Client: Which surface of the target does this nanobody cover? The target is quinol monooxygenase YgiN from Flavobacteriaceae: MKKTIIAHFNVKEAKTTAFLKITKALVKDSNTEIGCITYRFFKEIDRENNYVIYEKYDNESAIEIHNNSKHFQRFIEAVPALLTKEPIIEIF

The starting nanobody is: QVQLVETGGGLVQPGGSLRLSCTASGFFIIFFDLTWYRQAPGKQRELVAVISPIFGKINYTDSVRGRFTISRDNTKNMVYLQMNSLKPEDTAVYYCNVNRLRSWGQGTQVTVSS

Folding the sequences together gives this model.
Amino acid sequence: MKKTIIAHFNVKEAKTTAFLKITKALVKDSNTEIGCITYRFFKEIDRENNYVIYEKYDNESAIEIHNNSKHFQRFIEAVPALLTKEPIIEIF
Amino acid sequence: QVQLVETGGGLVQPGGSLRLSCTASGFFIIFFDLTWYRQAPGKQRELVAVISPIFGKINYTDSVRGRFTISRDNTKNMVYLQMNSLKPEDTAVYYCNVNRLRSWGQGTQVTVSS
């Protein structure tokens, strides 16, 4: 069953450049995953330092592969220093 | 830096209850497998419970199934182990672990004794 994930990030103002760099790399590598249908990165207009990643997968197994990937692991290890608070993850 | 700190251990009578807490810092727990292990004196460390990243799928070792409950609070970055119907064989040091980050807490002692 296809799954959609929407991840919300609030980024420290001084860390925006670093966040954009690591997140663009994540997006690039995530779109090479066979079970990843889409992986897109957005900035919320008029909401300072708010970003969203929209992800869609073929099934839960595809999400598990993504979660265990080197590119995702590098991202989640780096982001605690870049964010003001825990990310909000919505699953549909 | 990655840190895990367990609290909530103590001495309790058979049939009693305890709630263990694990406070995580330096990473967001929603992205990792979070595991409770225990180690009794002279025994190997054994898995007790695990909660998976994102979806929060839960598994228990057979000896605690139905008695122990793992849970997490992502906003507080905390993992819990509710232990009910405690038995003397549950006596051990309990550790919170994130294997992917090779990170362990210092442990908290649980002693079940009359």

Consultant: It covers the target's helical surface from Glu60 to Pro80, a loop from Leu83 to Pro87, and a strand carrying Ile89 and Ile91. Residues are numbered sequentially along each chain, without an antibody scheme. All structures and outcomes here are computed rather than measured, so real binding may differ. Each variant is compared with the baseline, the best design so far.

Client: Suppose someone swaps in Phe28→Ile and Ile54→Leu. Would that be an upgrade for binding?

Consultant: No, a large predicted downgrade. Phe28, in the binder's CDR1, lies against the target's Val79, Pro80, Leu83, Lys85, Glu86 and Pro87, while Ile54 in CDR2 meets the target's Ile91. The variant has no reliable placement. Isoleucine may be too small to replace that broad ring, but either substitution could be responsible.

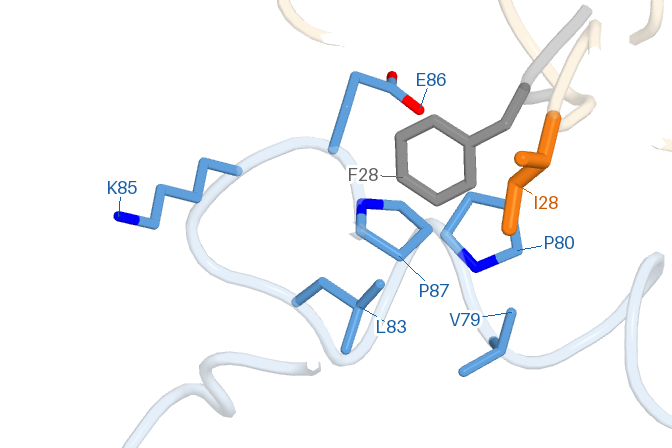
Phe28→Ile beside target Val79, Pro80, Leu83 and Pro87, with the old side chain gray, the new one orange and target residues blue. In every panel, a dashed line is a polar contact in that particular model; a bond that most other predictions lack is treated as absent in the text.

Client: What happens to affinity with Phe55→Trp?

Consultant: Predicted affinity falls. Phe55 in CDR2 rests against the target's Glu60, Ile63 and Ile91. With tryptophan, the binder's position becomes uncertain, perhaps because the double ring is too bulky for that spot.

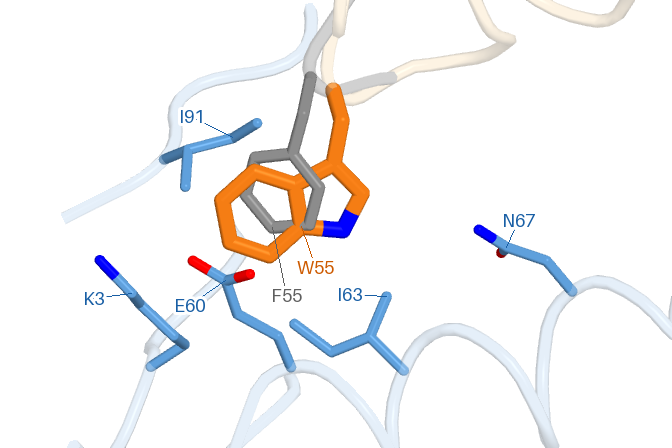
Phe55→Trp with target Glu60, Ile63 and Ile91.

Client: Is Ile30→Arg expected to enhance or reduce affinity?

Consultant: It is expected to reduce it sharply. Ile30 in CDR1 makes a hydrophobic contact with the target's Ile89, and no dependable complex emerges with arginine. A long, charged side chain probably suits that nonpolar partner poorly.

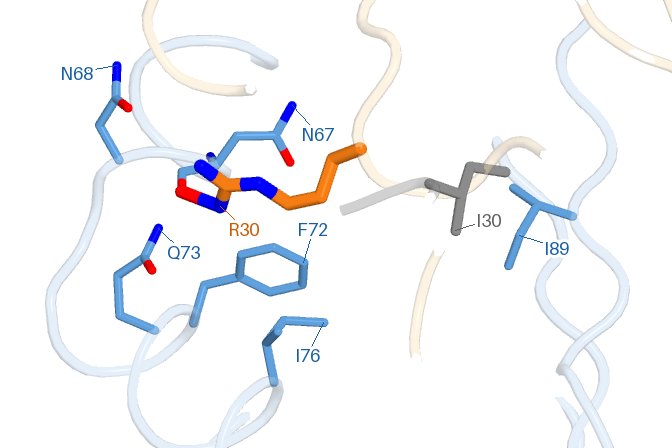
Ile30→Arg with target Phe72, Ile76 and Ile89.

Client: Would Phe27→Glu with Arg100→Tyr be an upgrade?

Consultant: No, the model has it as a large downgrade. The binder's Phe27 only grazes the target's Pro80, while Arg100 in CDR3 lies against the target's Gln73 and hydrogen-bonds to it. The variant's placement is unresolved. Losing arginine's reach could matter, as could the new negative charge in CDR1.

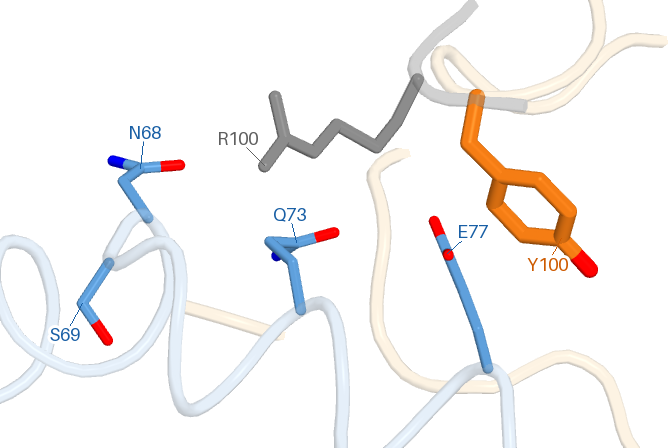
Arg100→Tyr, overlaid on the baseline pose, with target Asn68, Gln73 and Glu77.

Client: What happens to affinity when Gly26→Asp and Phe31→Arg are introduced?

Consultant: Computed affinity falls. In CDR1, Gly26 just brushes the target's Pro80, whereas Phe31 nestles among the target's Phe72, Ile76, Pro87 and Ile89. Burying a charge there is probably costly, although the variant has no trustworthy pose and the aspartate may contribute.

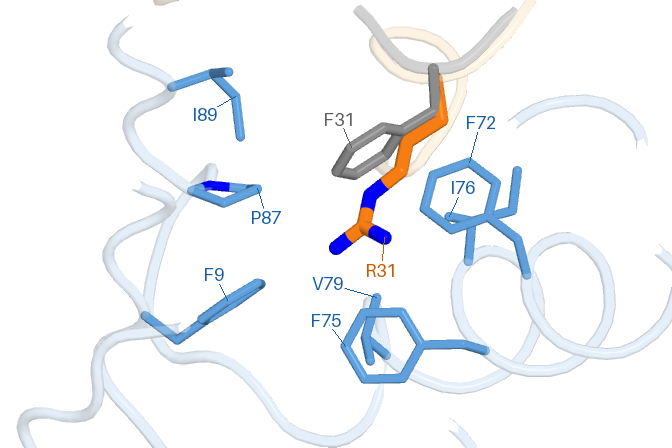
Phe31→Arg, overlaid on the baseline pose, with target Phe72, Ile76, Pro87 and Ile89.

Client: Are Phe28→Leu and Ile29→Leu expected to enhance or reduce affinity?

Consultant: They are expected to reduce it greatly, and the binder no longer docks convincingly. Its Ile29 has no consistent target contact, so suspicion falls on losing Phe28's broad contact from target Val79 to Pro87. Position 29 could still influence the shape of CDR1.

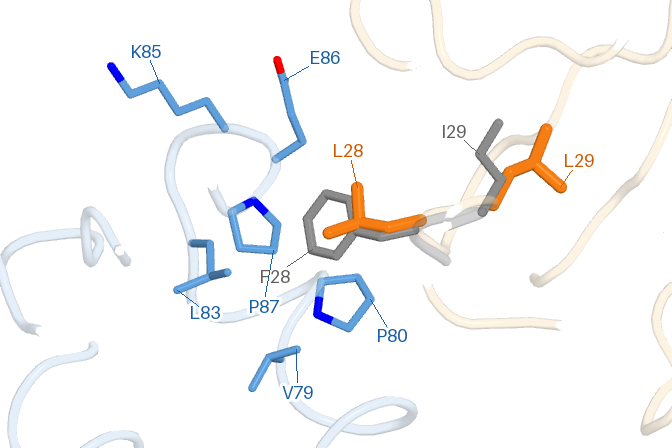
Phe28→Leu and Ile29→Leu, overlaid on the baseline pose, with target Val79, Pro80, Glu86 and Pro87.

Client: Suppose we swap in Phe31→Ile and Arg100→Asn. Is that an upgrade?

Consultant: No, a steep downgrade in the prediction, with no settled binding position. Isoleucine may underfill the space by the target's Phe72 and Ile76, and asparagine may be too short to keep the hydrogen bond to the target's Gln73. Their effects cannot be separated.

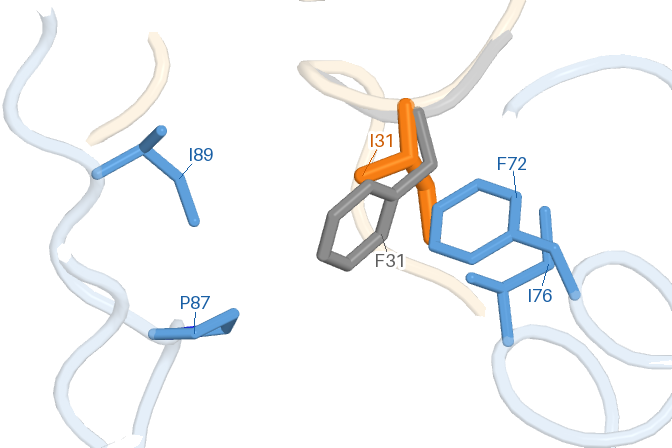
Phe31→Ile, overlaid on the baseline pose, with target Phe72, Ile76, Pro87 and Ile89.

Client: What do Phe27→Pro and Phe31→Tyr do to affinity?

Consultant: Modelled affinity falls, and the docking is uncertain. Tyrosine keeps the ring but brings a hydroxyl into the nonpolar patch around the target's Phe72 and Ile89. Proline replaces a residue that only skims the target's Pro80, but it could distort the CDR1 backbone. Either might explain the drop.

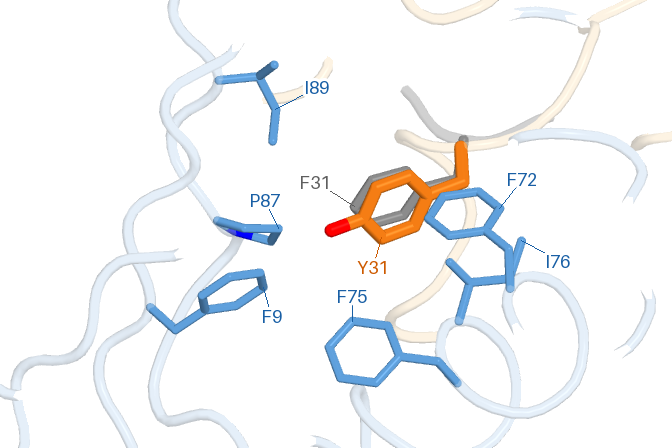
Phe31→Tyr, overlaid on the baseline pose, with target Phe72, Ile76, Pro87 and Ile89.

Client: Is Phe55→Met expected to be affinity-enhancing or affinity-reducing?

Consultant: It is expected to be enhancing, and this variant becomes the baseline. Methionine keeps the same target partners, Glu60, Ile63 and Ile91, while the binder's Phe31 loses contact with target Ile89. The contacts alone do not explain the gain. A slimmer, flexible chain may fit more easily, which agrees with the tryptophan result.

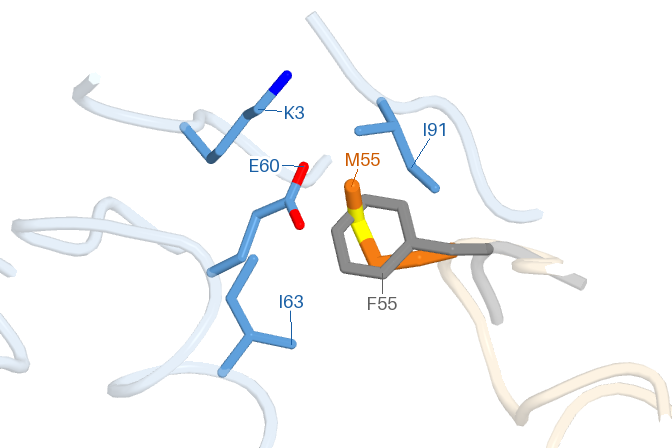
Phe55→Met with target Glu60, Ile63 and Ile91.

Client: Would adding Pro53→Arg and Ile54→Leu be an upgrade?

Consultant: No, a predicted downgrade. Pro53 in CDR2 only brushes the target's Asn67, whereas arginine rests against it, forms a salt bridge with target Glu64 and hydrogen-bonds to target Asn68. Position 54 makes only light contacts before and after, and the binder's Phe31 regains target Ile89. However, the binder's Met55 loses target Glu60 and Ile63. The loop may shift in a way that the new polar contacts cannot repay.

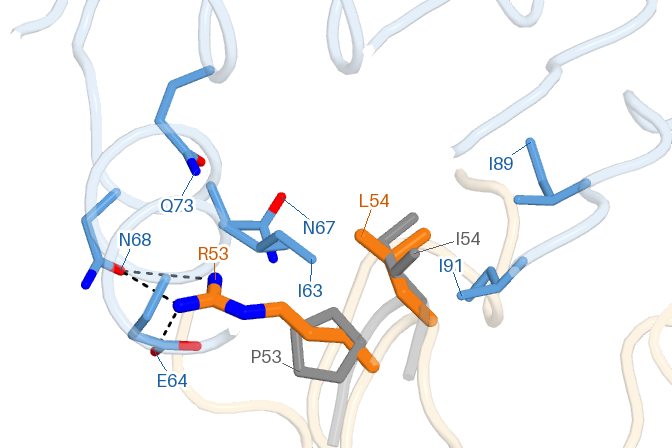
Pro53→Arg and Ile54→Leu with target Ile63, Glu64, Asn67, Asn68 and Ile91.

Client: What happens to affinity with Phe28→Ile and Ile54→Leu, now that Met55 is in place?

Consultant: Predicted affinity falls steeply again, with no credible pose. In this baseline, the binder's Ile54 has only glancing contact with the target's Ile5, Asn67, Ile89 and Ile91, while Phe28 retains its broad footprint. That points toward the lost ring without proving it.

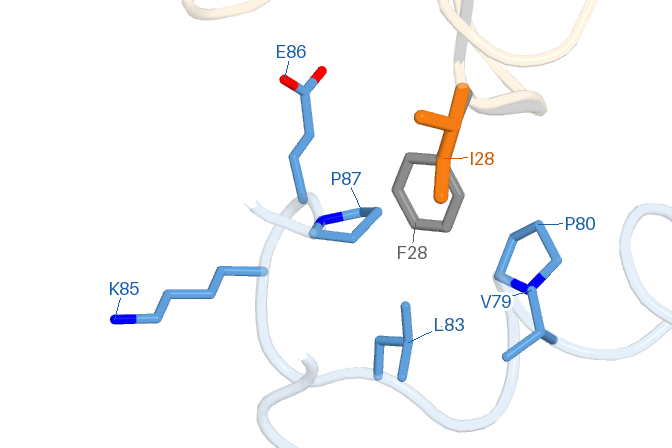
Phe28→Ile with target Val79, Pro80, Leu83 and Pro87.

Client: Is Phe28→Leu alone expected to enhance or reduce affinity?

Consultant: It is expected to reduce it greatly, so this substitution is damaging by itself. The binder loses its well-defined placement. Leucine is hydrophobic too, which suggests that the target surface from Val79 to Pro87 needs the size and flat face of the ring.

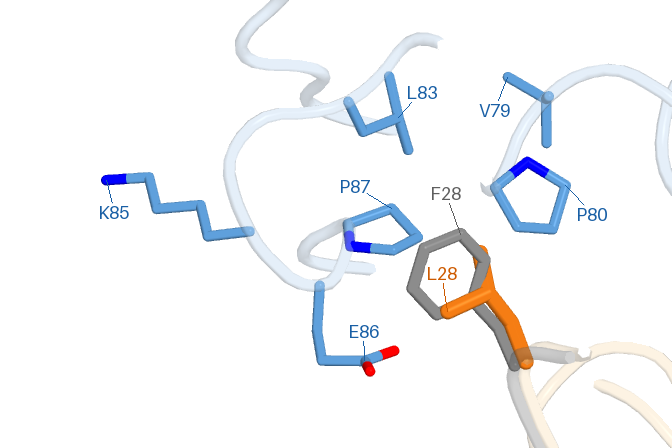
Phe28→Leu with target Val79, Pro80, Leu83, Lys85, Glu86 and Pro87.

Client: Suppose someone swaps in Ile29→Val and Phe31→Arg. Would that improve binding?

Consultant: No, it is a large computed downgrade, and the pose is unreliable. The binder's Ile29 now grazes the target's Glu86, while Phe31 sits against target Phe72, Ile76 and Pro87. Charge in that hydrophobic patch is again the likelier problem, though valine's share is unknown.

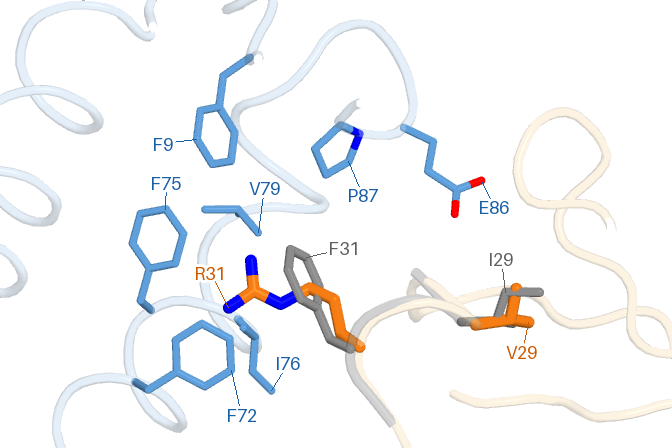
Phe31→Arg and Ile29→Val, overlaid on the baseline pose, with target Phe72, Ile76, Glu86 and Pro87.

Client: What happens to affinity with Phe31→Leu and Lys57→Arg?

Consultant: It is predicted to fall. Leucine keeps the target's Ile76 but loses Phe72 and Pro87, and the binder's Phe28 slips off target Val79. In CDR2, arginine retains lysine's salt bridge to target Glu60 and adds one to Glu64. The lost hydrophobic contact seems to outweigh that addition, though neither substitution is assessed alone.

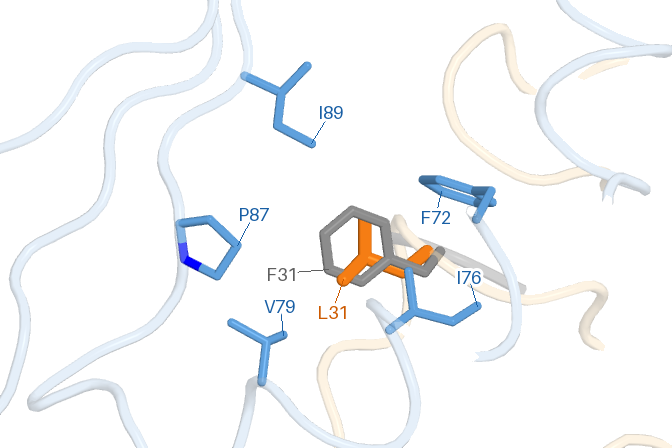
Phe31→Leu with target Phe72, Ile76, Val79 and Pro87.

Client: Are Phe32→Tyr and Met55→Leu expected to enhance or reduce affinity?

Consultant: They are expected to enhance it, and both join the baseline. Tyr32 in CDR1 lies against the target's Ile76 just as phenylalanine does, and Leu55 keeps target Glu60, Ile63 and Ile91. With the partners unchanged, the contacts offer no clear explanation, and neither substitution can take the credit. Leucine does fit the idea that position 55 favors a medium-sized hydrophobic chain.

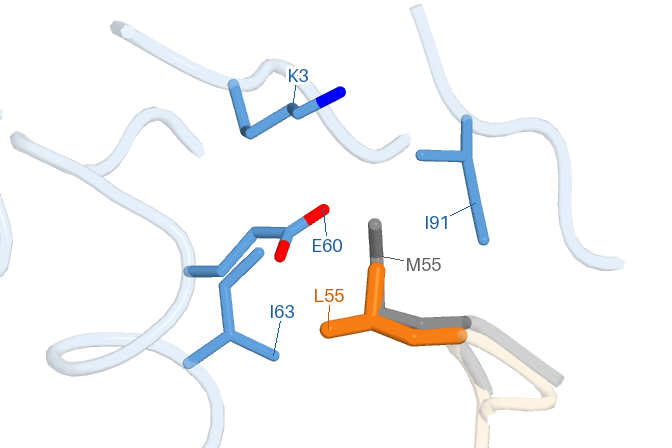
Met55→Leu with target Glu60, Ile63 and Ile91.

Client: Would Ile54→Tyr be an upgrade for binding?

Consultant: No, the prediction is a downgrade. Isoleucine sits against the target's Ile91, while tyrosine trades that for target Ile5, Asn67 and Ile89. The binder's neighboring Leu55 also loses target Ile63. The larger ring finds more partners but may push CDR2 out of its preferred position.

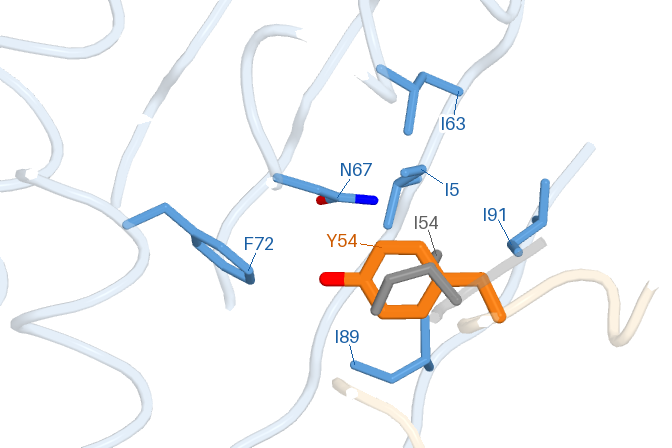
Ile54→Tyr with target Ile5, Ile63, Asn67, Ile89 and Ile91.

Client: What happens to affinity when Phe28→Ile and Phe31→Ile are introduced?

Consultant: Modelled affinity falls sharply, and no convincing complex forms. In this baseline, the binder's Phe28 spans target Val79 to Pro87, and Phe31 meets target Phe72, Ile76, Pro87 and Ile89. Two smaller, branched side chains probably cannot cover that surface.

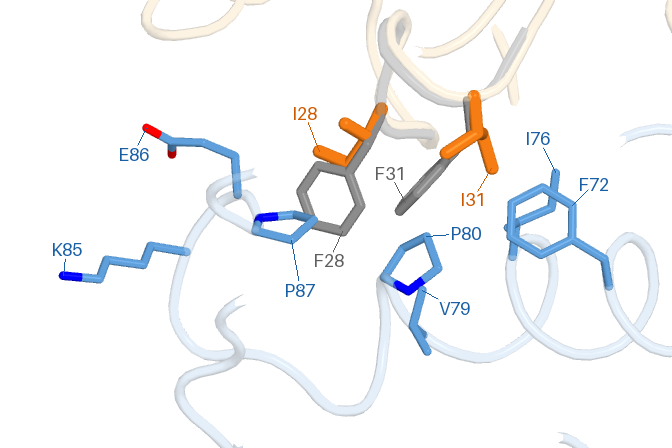
Phe28→Ile and Phe31→Ile, overlaid on the baseline pose, with target Phe72, Ile76, Val79, Pro80 and Pro87.

Client: Which design comes out best overall?

Consultant: The one carrying Phe32→Tyr and Phe55→Leu, the latter reached by way of methionine. It is predicted to bind far better than the start, although confidence in its interface is only moderate. Its sequence is: QVQLVETGGGLVQPGGSLRLSCTASGFFIIFYDLTWYRQAPGKQRELVAVISPILGKINYTDSVRGRFTISRDNTKNMVYLQMNSLKPEDTAVYYCNVNRLRSWGQGTQVTVSS

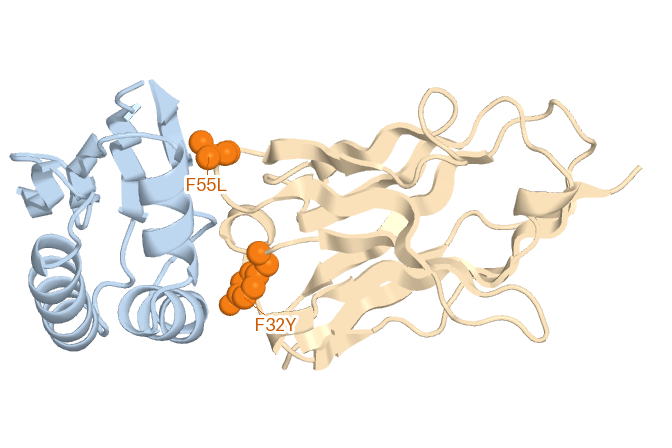
The whole final complex, with the target pale blue, the binder pale orange and the side chains that differ from the start as orange spheres.

Client: So what does this target want from a binder?

Consultant: The predictions favor a hydrophobic CDR1 built around two phenylalanines. Phe28 covers the target from Val79 to Pro87, and Phe31 fills the patch by target Phe72, Ile76 and Ile89. Every variant replacing either fares worse, though only position 28 is changed alone. Beside them, the binder's Ile30 meets target Ile89, and Tyr32 supplies a ring against target Ile76.

In CDR2, the predictions favor medium-sized hydrophobic chains: isoleucine at 54 against target Ile91, and leucine or methionine at 55 against target Glu60, Ile63 and Ile91. Polar contacts complete the final interface, with the binder's Lys57 forming salt bridges to target Glu60 and Glu64, and its Arg100 hydrogen-bonding to target Asn68 and Gln73.

They disfavor shrinking the two phenylalanines, putting charge at binder positions 30 or 31, adding bulky rings at 54 or 55, and gaining salt bridges at the expense of hydrophobic contact.